Researcher: The target is a YceI family protein from Pontibacter: MKPLLVLLLTFSLCWQVSLGQQNMYTGNGQVTFSAGAPLDLIKGTSSEIKGSINPENGKVYFEIPVKSFQFANSLMQERFNDKYMQTDRHPKATFNGELTSFSQNSKEVTAYGTLTIHGVAKRRSIKGTLVKQGNSFVLQSLFVVSTKDHHINSPQLTSGFMAENIHVNLRLHLTPEYNPARMVTLYQKKKP

The starting minibinder is: MVSYEEWQRLAQTDPERALEAMDEFIEALENDPEFRRENPGLDLEDMKHGRKFYYNFHYGDND

The two are predicted to dock like this:
């Protein structure tokens, strides 16, 4: 038996594992919002944001369980969930988009897509930065969400000027994803 | 009267005390020229609007 055949077998197995890791970057992070500018008295933070990017096709996704926004005060938490966001009916905020600008010479990115909050989908652009760190990416973004656009009830007396704009700050740490189901399928295909 | 920094903390933890502090800030901004001079970053109209928004977030029942 020639040593060349053994080399090709080992190379093929290594290649299949590598292919699974290059399609997607996924991970977790933090998202914070503030309302009532300029005083910013209403703030919420979640550590349960999940996101993904595919640098080859430019797909960008994130989701936030709305109940995961933490407030230090339990009354604020209850009113946010029940009165303002109706989290039982609208459990997640999501963004599905594609990068419309991405340069190897610039960290700045723009994603265009659908932001769904409170069950209301809106097309929009979201700007941010995408920085490669070793085998991972750090995605950061600061953007504004209108409560009117997403049919979120504002405090009645202030709906016209303070509760309209929500400032969102998100950060995601995205690492290569390999898909065990795809690897298992490829392995099973090679079995007799 | 609590400091600005303590009021920021109270706003996240204790709405009733935060509202009391805001009422004290509003009174001082209206009636004390030295307080206004010592606190040039505090704006009376921002504080009044913020108080309405904050109160309604915690206690508003219309809608």
């Amino acid at each position: 038996m020639k040593p060349l055949l053994v080399l090709l077998l080992t190379f093929s197995l290594c290649w299949q594992v590598s292919l699974g890791q290059q399609n997607m970057y996924t991970g977790n992070g933090q998202v914070t919002f503030s309302a009532g500018a300029p005083l910013d008295l209403i703030k919420g933070t979640s550590s349960e944001i999940k996101g993904s990017i595919n640098p080859e096709n430019g797909k960008v996704y994130f989701e936030i369980p709305v109940k995961s926004f933490q407030f230090a005060n339990s009354l604020m938490q209850e009113r946010f969930n029940d009165k303002y966001m109706q989290t039982d009916r609208h459990p997640k905020a999501t963004f599905n988009g594609e990068l419309t600008s991405f340069s190897q010479n610039s960290k700045e990115v723009t994603a265009y897509g659908t932001l769904t909050i409170h069950g209301v989908a809106k097309r929009r652009s979201i700007k941010g930065t995408l920085v490669k760190q070793g085998n991972s990416f750090v995605l950061q973004s600061l953007f504004v969400v209108s409560t009117k656009d997403h049919h979120i009830n504002s405090p009645q007396l202030t709906s016209g000027f303070m509760a309209e704009n929500i400032h969102v700050n998100l950060r995601l740490h995205l690492t290569p994803e390999y898909n065990p189901a795809r690897m298992v399928t490829l392995y099973q295909k090679k079995k007799p | 009267m609590v400091s600005y920094e303590e009021w920021q903390r109270l706003a996240q933890t204790d709405p009733e005390r935060a509202l009391e502090a805001m009422d004290e800030f509003i009174e001082a901004l209206e009636n004390d020229p030295e307080f206004r001079r010592e606190n040039p970053g505090l704006d009376l109209e921002d504080m009044k609007h913020g108080r309405k928004f904050y109160y309604n977030f915690h206690y508003g029942d219309n809608d």

Where do they meet?

Modeller: Mainly binder helices 1 and 4 face a site made of target strands (Ala35, Leu41, Ile42), a helical stretch (Leu75 to Tyr84) and loops (including Pro38, Leu39 and Pro155 to Ser159). All structures and binding effects here are computed, not measured.

Researcher: What does Met22→Trp do to binding?

Modeller: It is predicted to impair it severely. The binder's Met22, in helix 2, rests against target Leu41, and the mutant has no reliable docked position. The bulky indole may not fit where flexible methionine does.

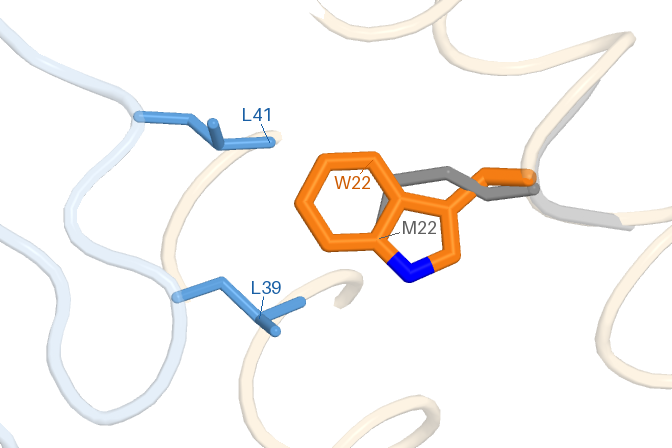
Met22→Trp beside target Leu39 and Leu41, with the old side chain gray, the new one orange and target residues blue. Each close-up shows one of several predicted models, with close polar atoms joined by dashes; the text goes by what most predictions agree on, which may be fewer bonds.

Researcher: Is Asp46→Met likely to hurt the interaction?

Modeller: No, it probably stays the same. In helix 4, the aspartate lies against target Pro38, and methionine reaches Leu39 too. That extra nonpolar contact brings no evident benefit, so Asp46 stays.

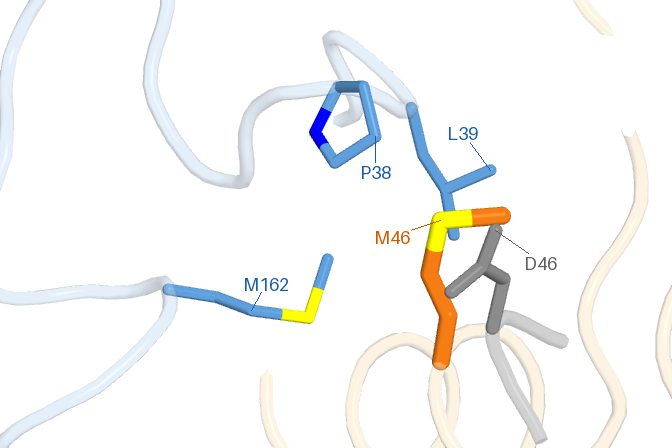
Asp46→Met with target Pro38, Leu39 and Met162.

Researcher: How does Lys52→Glu compare with the starting design?

Modeller: It is predicted to outperform it, and becomes the working design. The helix 4 lysine only grazes target Thr158. Glutamate lies along Leu157 and Thr158 and hydrogen-bonds to the threonine's backbone and side chain, although binder Asn56 loses contact with Leu157. The gain could come from the new contacts or simply from removing lysine.

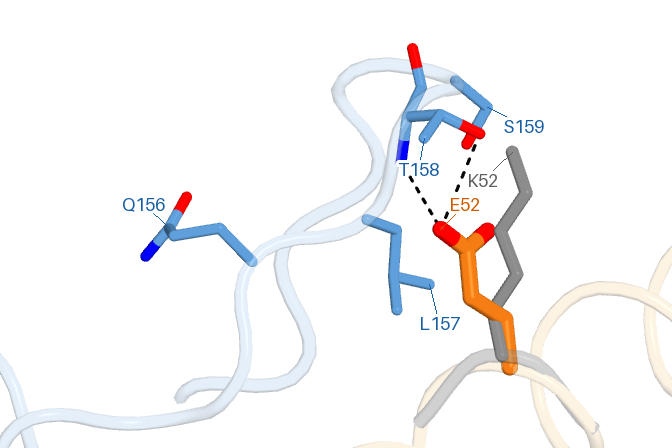
Lys52→Glu with the target loop from Gln156 to Ser159.

Researcher: What happens when the binder also carries Ala11→Thr?

Modeller: Predicted binding improves, and the change is kept. Both residues, in helix 1, only brush target Leu41 and Met76, while binder Phe53 picks up contact with target Ala35. A subtle repositioning is possible, but the local contacts don't explain the gain.

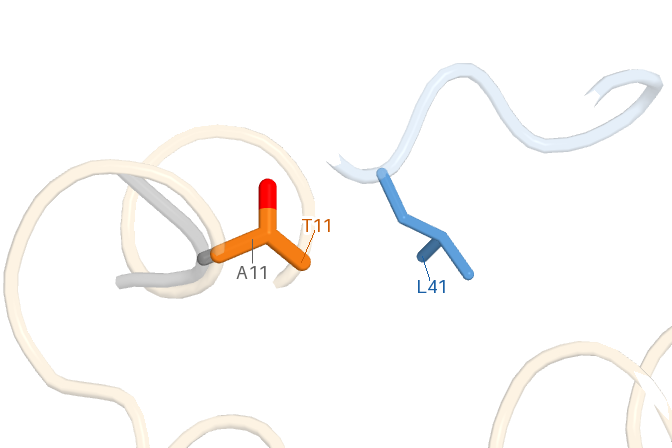
Ala11→Thr next to target Leu41.

Researcher: With His58→Phe + Asn62→Asp, does the binder hold on any differently?

Modeller: Yes, it is expected to hold on better, and both changes join the working design. At the end of helix 4, phenylalanine keeps histidine's contact with target Met76 and backbone hydrogen bond to Arg79, and adds Leu75. In the tail, Asn62 hardly reaches target Lys83, whereas aspartate forms a salt bridge with Arg79. Binder Phe57 also settles against target Arg79 and Phe80. Nonpolar packing and charge pairing are both plausible causes, and neither change can be credited alone.

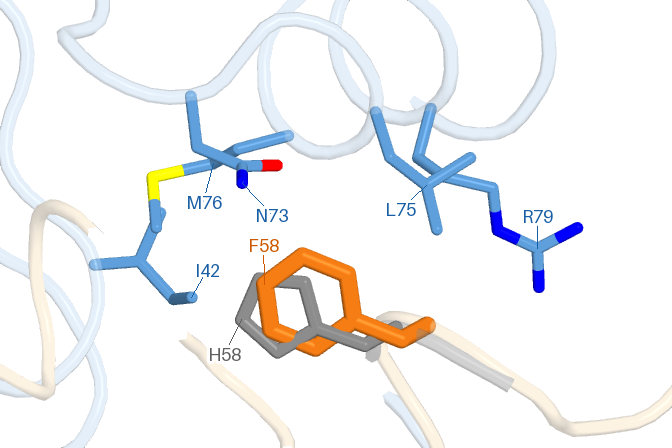
His58→Phe with target Leu75, Met76 and Arg79 among its neighbours.

Researcher: Would Glu45→Gln be a gain or a loss?

Modeller: Neither, by the prediction. This helix 4 position makes no lasting target contact with or without its charge, so glutamate stays.

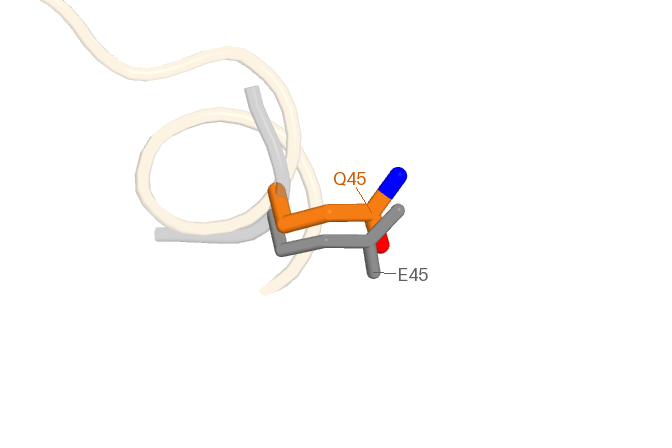
Glu45→Gln, with no target residue near enough to draw.

Researcher: And the effect of Trp7→Met?

Modeller: It impairs predicted binding and is dropped. The helix 1 tryptophan covers target Leu39 and Leu41, while methionine stays in touch with neither. New contacts, from binder His49 to target Leu157 and binder Phe53 to target Glu164, don't compensate. The leucines seem to need the ring's broad surface.

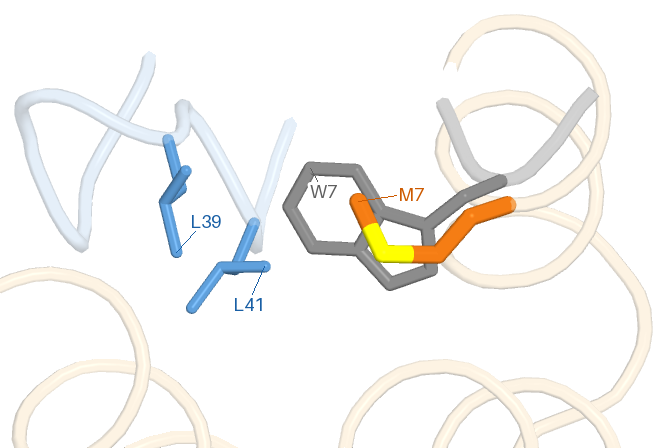
Trp7→Met beside target Leu39 and Leu41.

Researcher: Is Glu34→Gln likely to weaken the interaction?

Modeller: No, it probably stays as it is. Neither side chain engages the target from this helix 3 position, and the working design is unchanged.

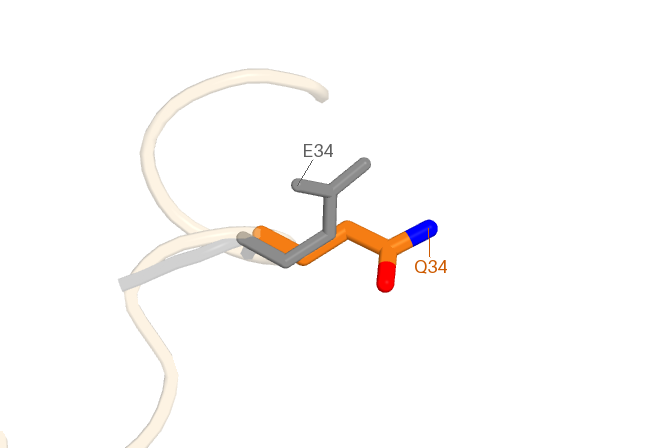
Glu34→Gln, with no target residue within drawing range.

Researcher: How does Gln12→Arg + Phe58→Pro compare with the working design?

Modeller: It is predicted to fall far short, with no dependable binding arrangement. The binder's Gln12, in helix 1, hydrogen-bonds to the backbone of target Leu41 and lies against Lys43, which could repel arginine. Proline removes the ring covering target Leu75 and Met76 and may distort helix 4 where its backbone bonds to Arg79. Either change could be responsible, and neither is kept.

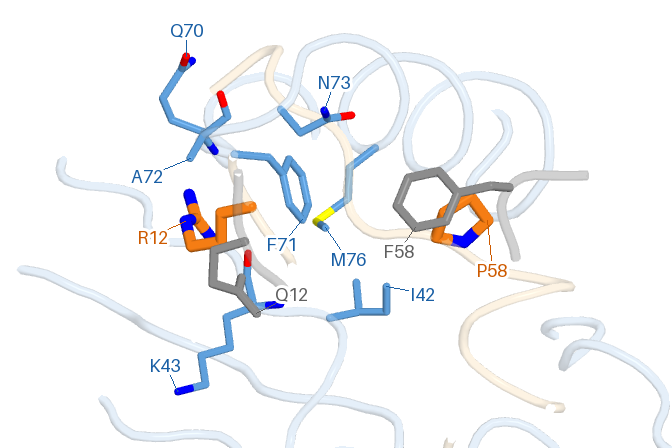
Gln12→Arg + Phe58→Pro laid onto the earlier design's pose, with target residues including Lys43, Asn73 and Met76.

Researcher: What happens to binding with Glu30→Lys + Glu34→Gln?

Modeller: It probably stays level. These positions, in helices 2 and 3, have no persistent target contact before or after, which may be why even a charge reversal passes unnoticed. Both glutamates remain.

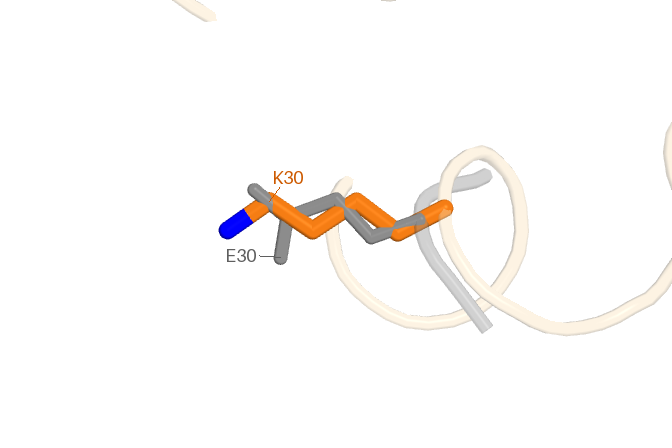
Glu30→Lys, with no target residue close enough to show.

Researcher: Does Phe57→Asn + Phe58→Tyr alter the binder's grip?

Modeller: Yes, the predicted grip is far weaker, with no convincing docked structure, so both phenylalanines stay. The binder's Phe57 nestles among target Ile42, Met76, Arg79, Phe80, Tyr84 and Pro155, and its backbone hydrogen-bonds to Arg79 and Tyr84. Small, polar asparagine would fill that largely hydrophobic pocket poorly. It is the likelier cause, but tyrosine's hydroxyl near target Leu75 and Met76 could contribute.

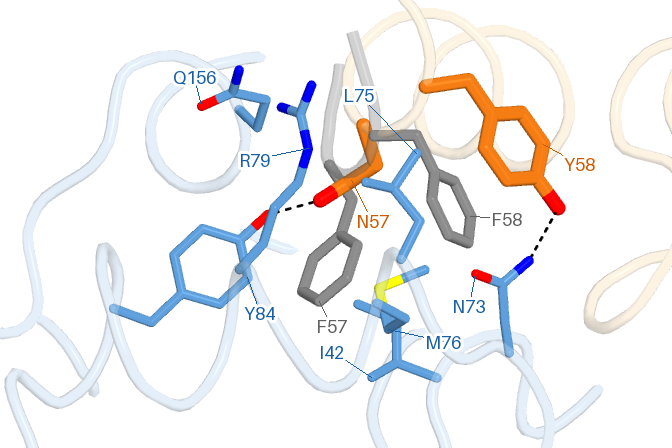
Phe57→Asn + Phe58→Tyr with target residues including Ile42, Leu75, Met76, Arg79 and Tyr84.

Researcher: Is Trp7→Met + His49→Trp a gain or a loss?

Modeller: A predicted loss, and it is set aside. In helix 4, His49 only skims target Leu157 and Ser159, while tryptophan presses against Gly36, Leu157 and Glu164. But binder position 7 again lets go of target Leu39 and Leu41. Since Trp7→Met is unfavorable alone, it may account for the loss, and the new ring doesn't rescue it.

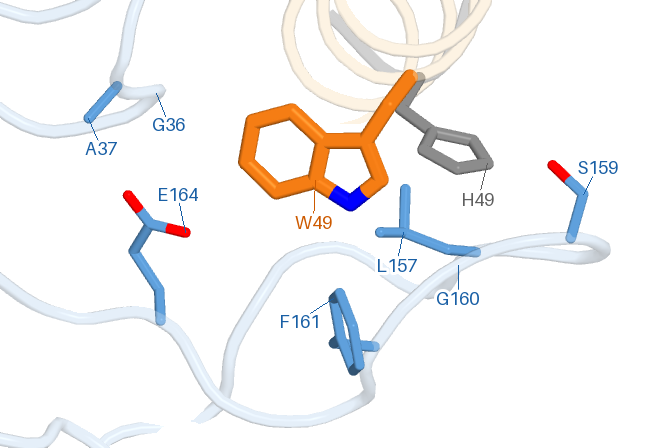
His49→Trp with target residues including Gly36, Leu157, Ser159 and Glu164.

Researcher: What does Tyr54→Met do to binding?

Modeller: It is predicted to impair it, so tyrosine stays. The helix 4 ring spans target Leu41 and Ile42, whereas methionine reaches only Leu41, and binder Phe57 loses target Phe80. The rigid ring probably both covers the strand and supports the neighbouring packing.

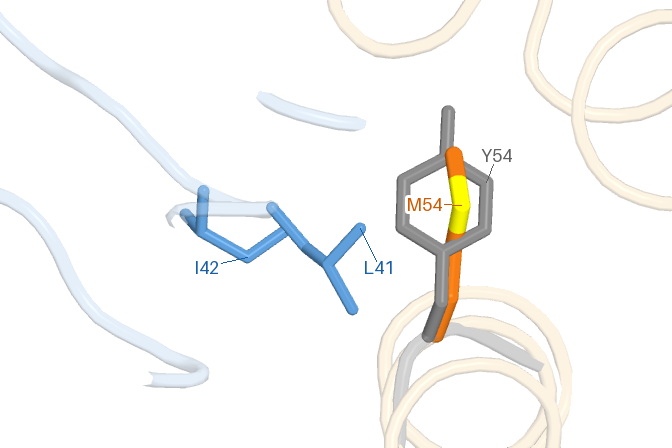
Tyr54→Met against target Leu41 and Ile42.

Researcher: Is Pro15→Asp + Phe53→Asn likely to hurt?

Modeller: Yes, it probably hurts badly. No trustworthy pose emerges, and the mutant is discarded. The binder's Pro15, in helix 2, touches target Asn73, and its Phe53, in helix 4, lies among target Ala35, Gly36, Ile42, Pro155 and Ala163. Asparagine would suit those nonpolar surroundings poorly, but losing proline's rigidity could matter too.

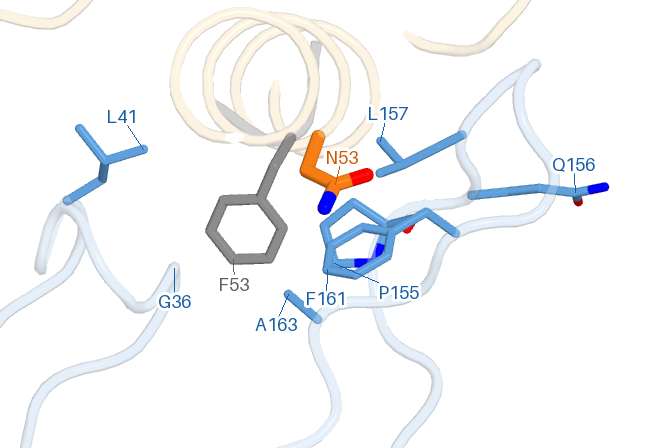
Phe53→Asn laid onto the earlier design's pose, with target residues including Gly36, Pro155 and Ala163.

Researcher: How does Glu52→Met + Gly60→Lys measure up to the working design?

Modeller: It probably matches it, and is not adopted. Methionine gives up glutamate's hydrogen bonds and only grazes target Thr158. In the tail, lysine keeps glycine's backbone bond to target Arg79, but binder Asp62 loses its salt bridge. Binder Asn56 shifts its hydrogen bond from the backbone of target Gln156 to that of Pro155, and binder Phe53 gains target Glu164. Either the lost polar contacts are dispensable or these rearrangements offset them.

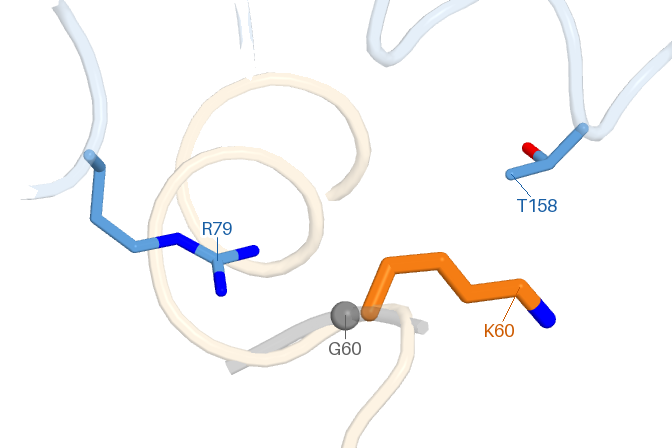
Gly60→Lys with target Arg79 and Thr158.

Researcher: Which design is best overall?

Modeller: The one carrying Ala11→Thr + Lys52→Glu + His58→Phe + Asn62→Asp, which is predicted to bind far better than the start: MVSYEEWQRLTQTDPERALEAMDEFIEALENDPEFRRENPGLDLEDMKHGREFYYNFFYGDDD

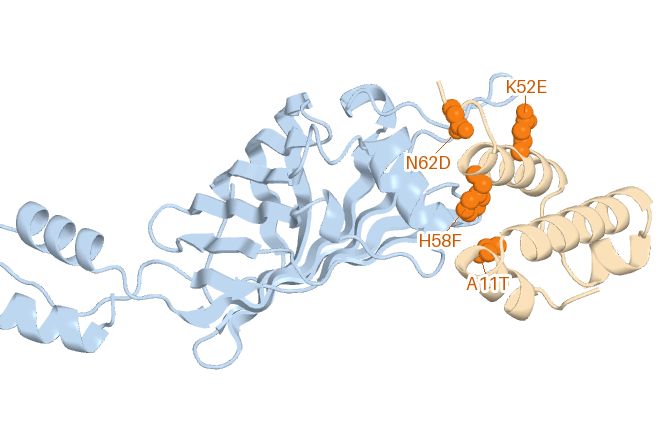
The final complex, with the target pale blue, the binder pale orange and side chains that differ from the start as orange spheres.

Researcher: So what does this target want from a binder?

Modeller: The predictions favor aromatic rings on its hydrophobic patches: binder Trp7 over target Leu39 and Leu41, and binder Tyr54 over target Leu41 and Ile42. The binder's Phe53, Phe57 and Phe58 fill out that interface, though the evidence for each comes from paired changes.

Around this core, they favor threonine at binder position 11 and glutamate over lysine at 52. Binder Gln12 bonds to the target strand, and an acidic residue at 62 can pair with target Arg79, although that salt bridge and Glu52's hydrogen bonds appear replaceable. Binder positions 30, 34, 45 and 46 tolerate the changes tried.

The predictions argue against tryptophan at binder position 22 and methionine at 7 or 54. Less certainly, they disfavor small polar residues at 53 or 57, arginine at 12 and proline at 58.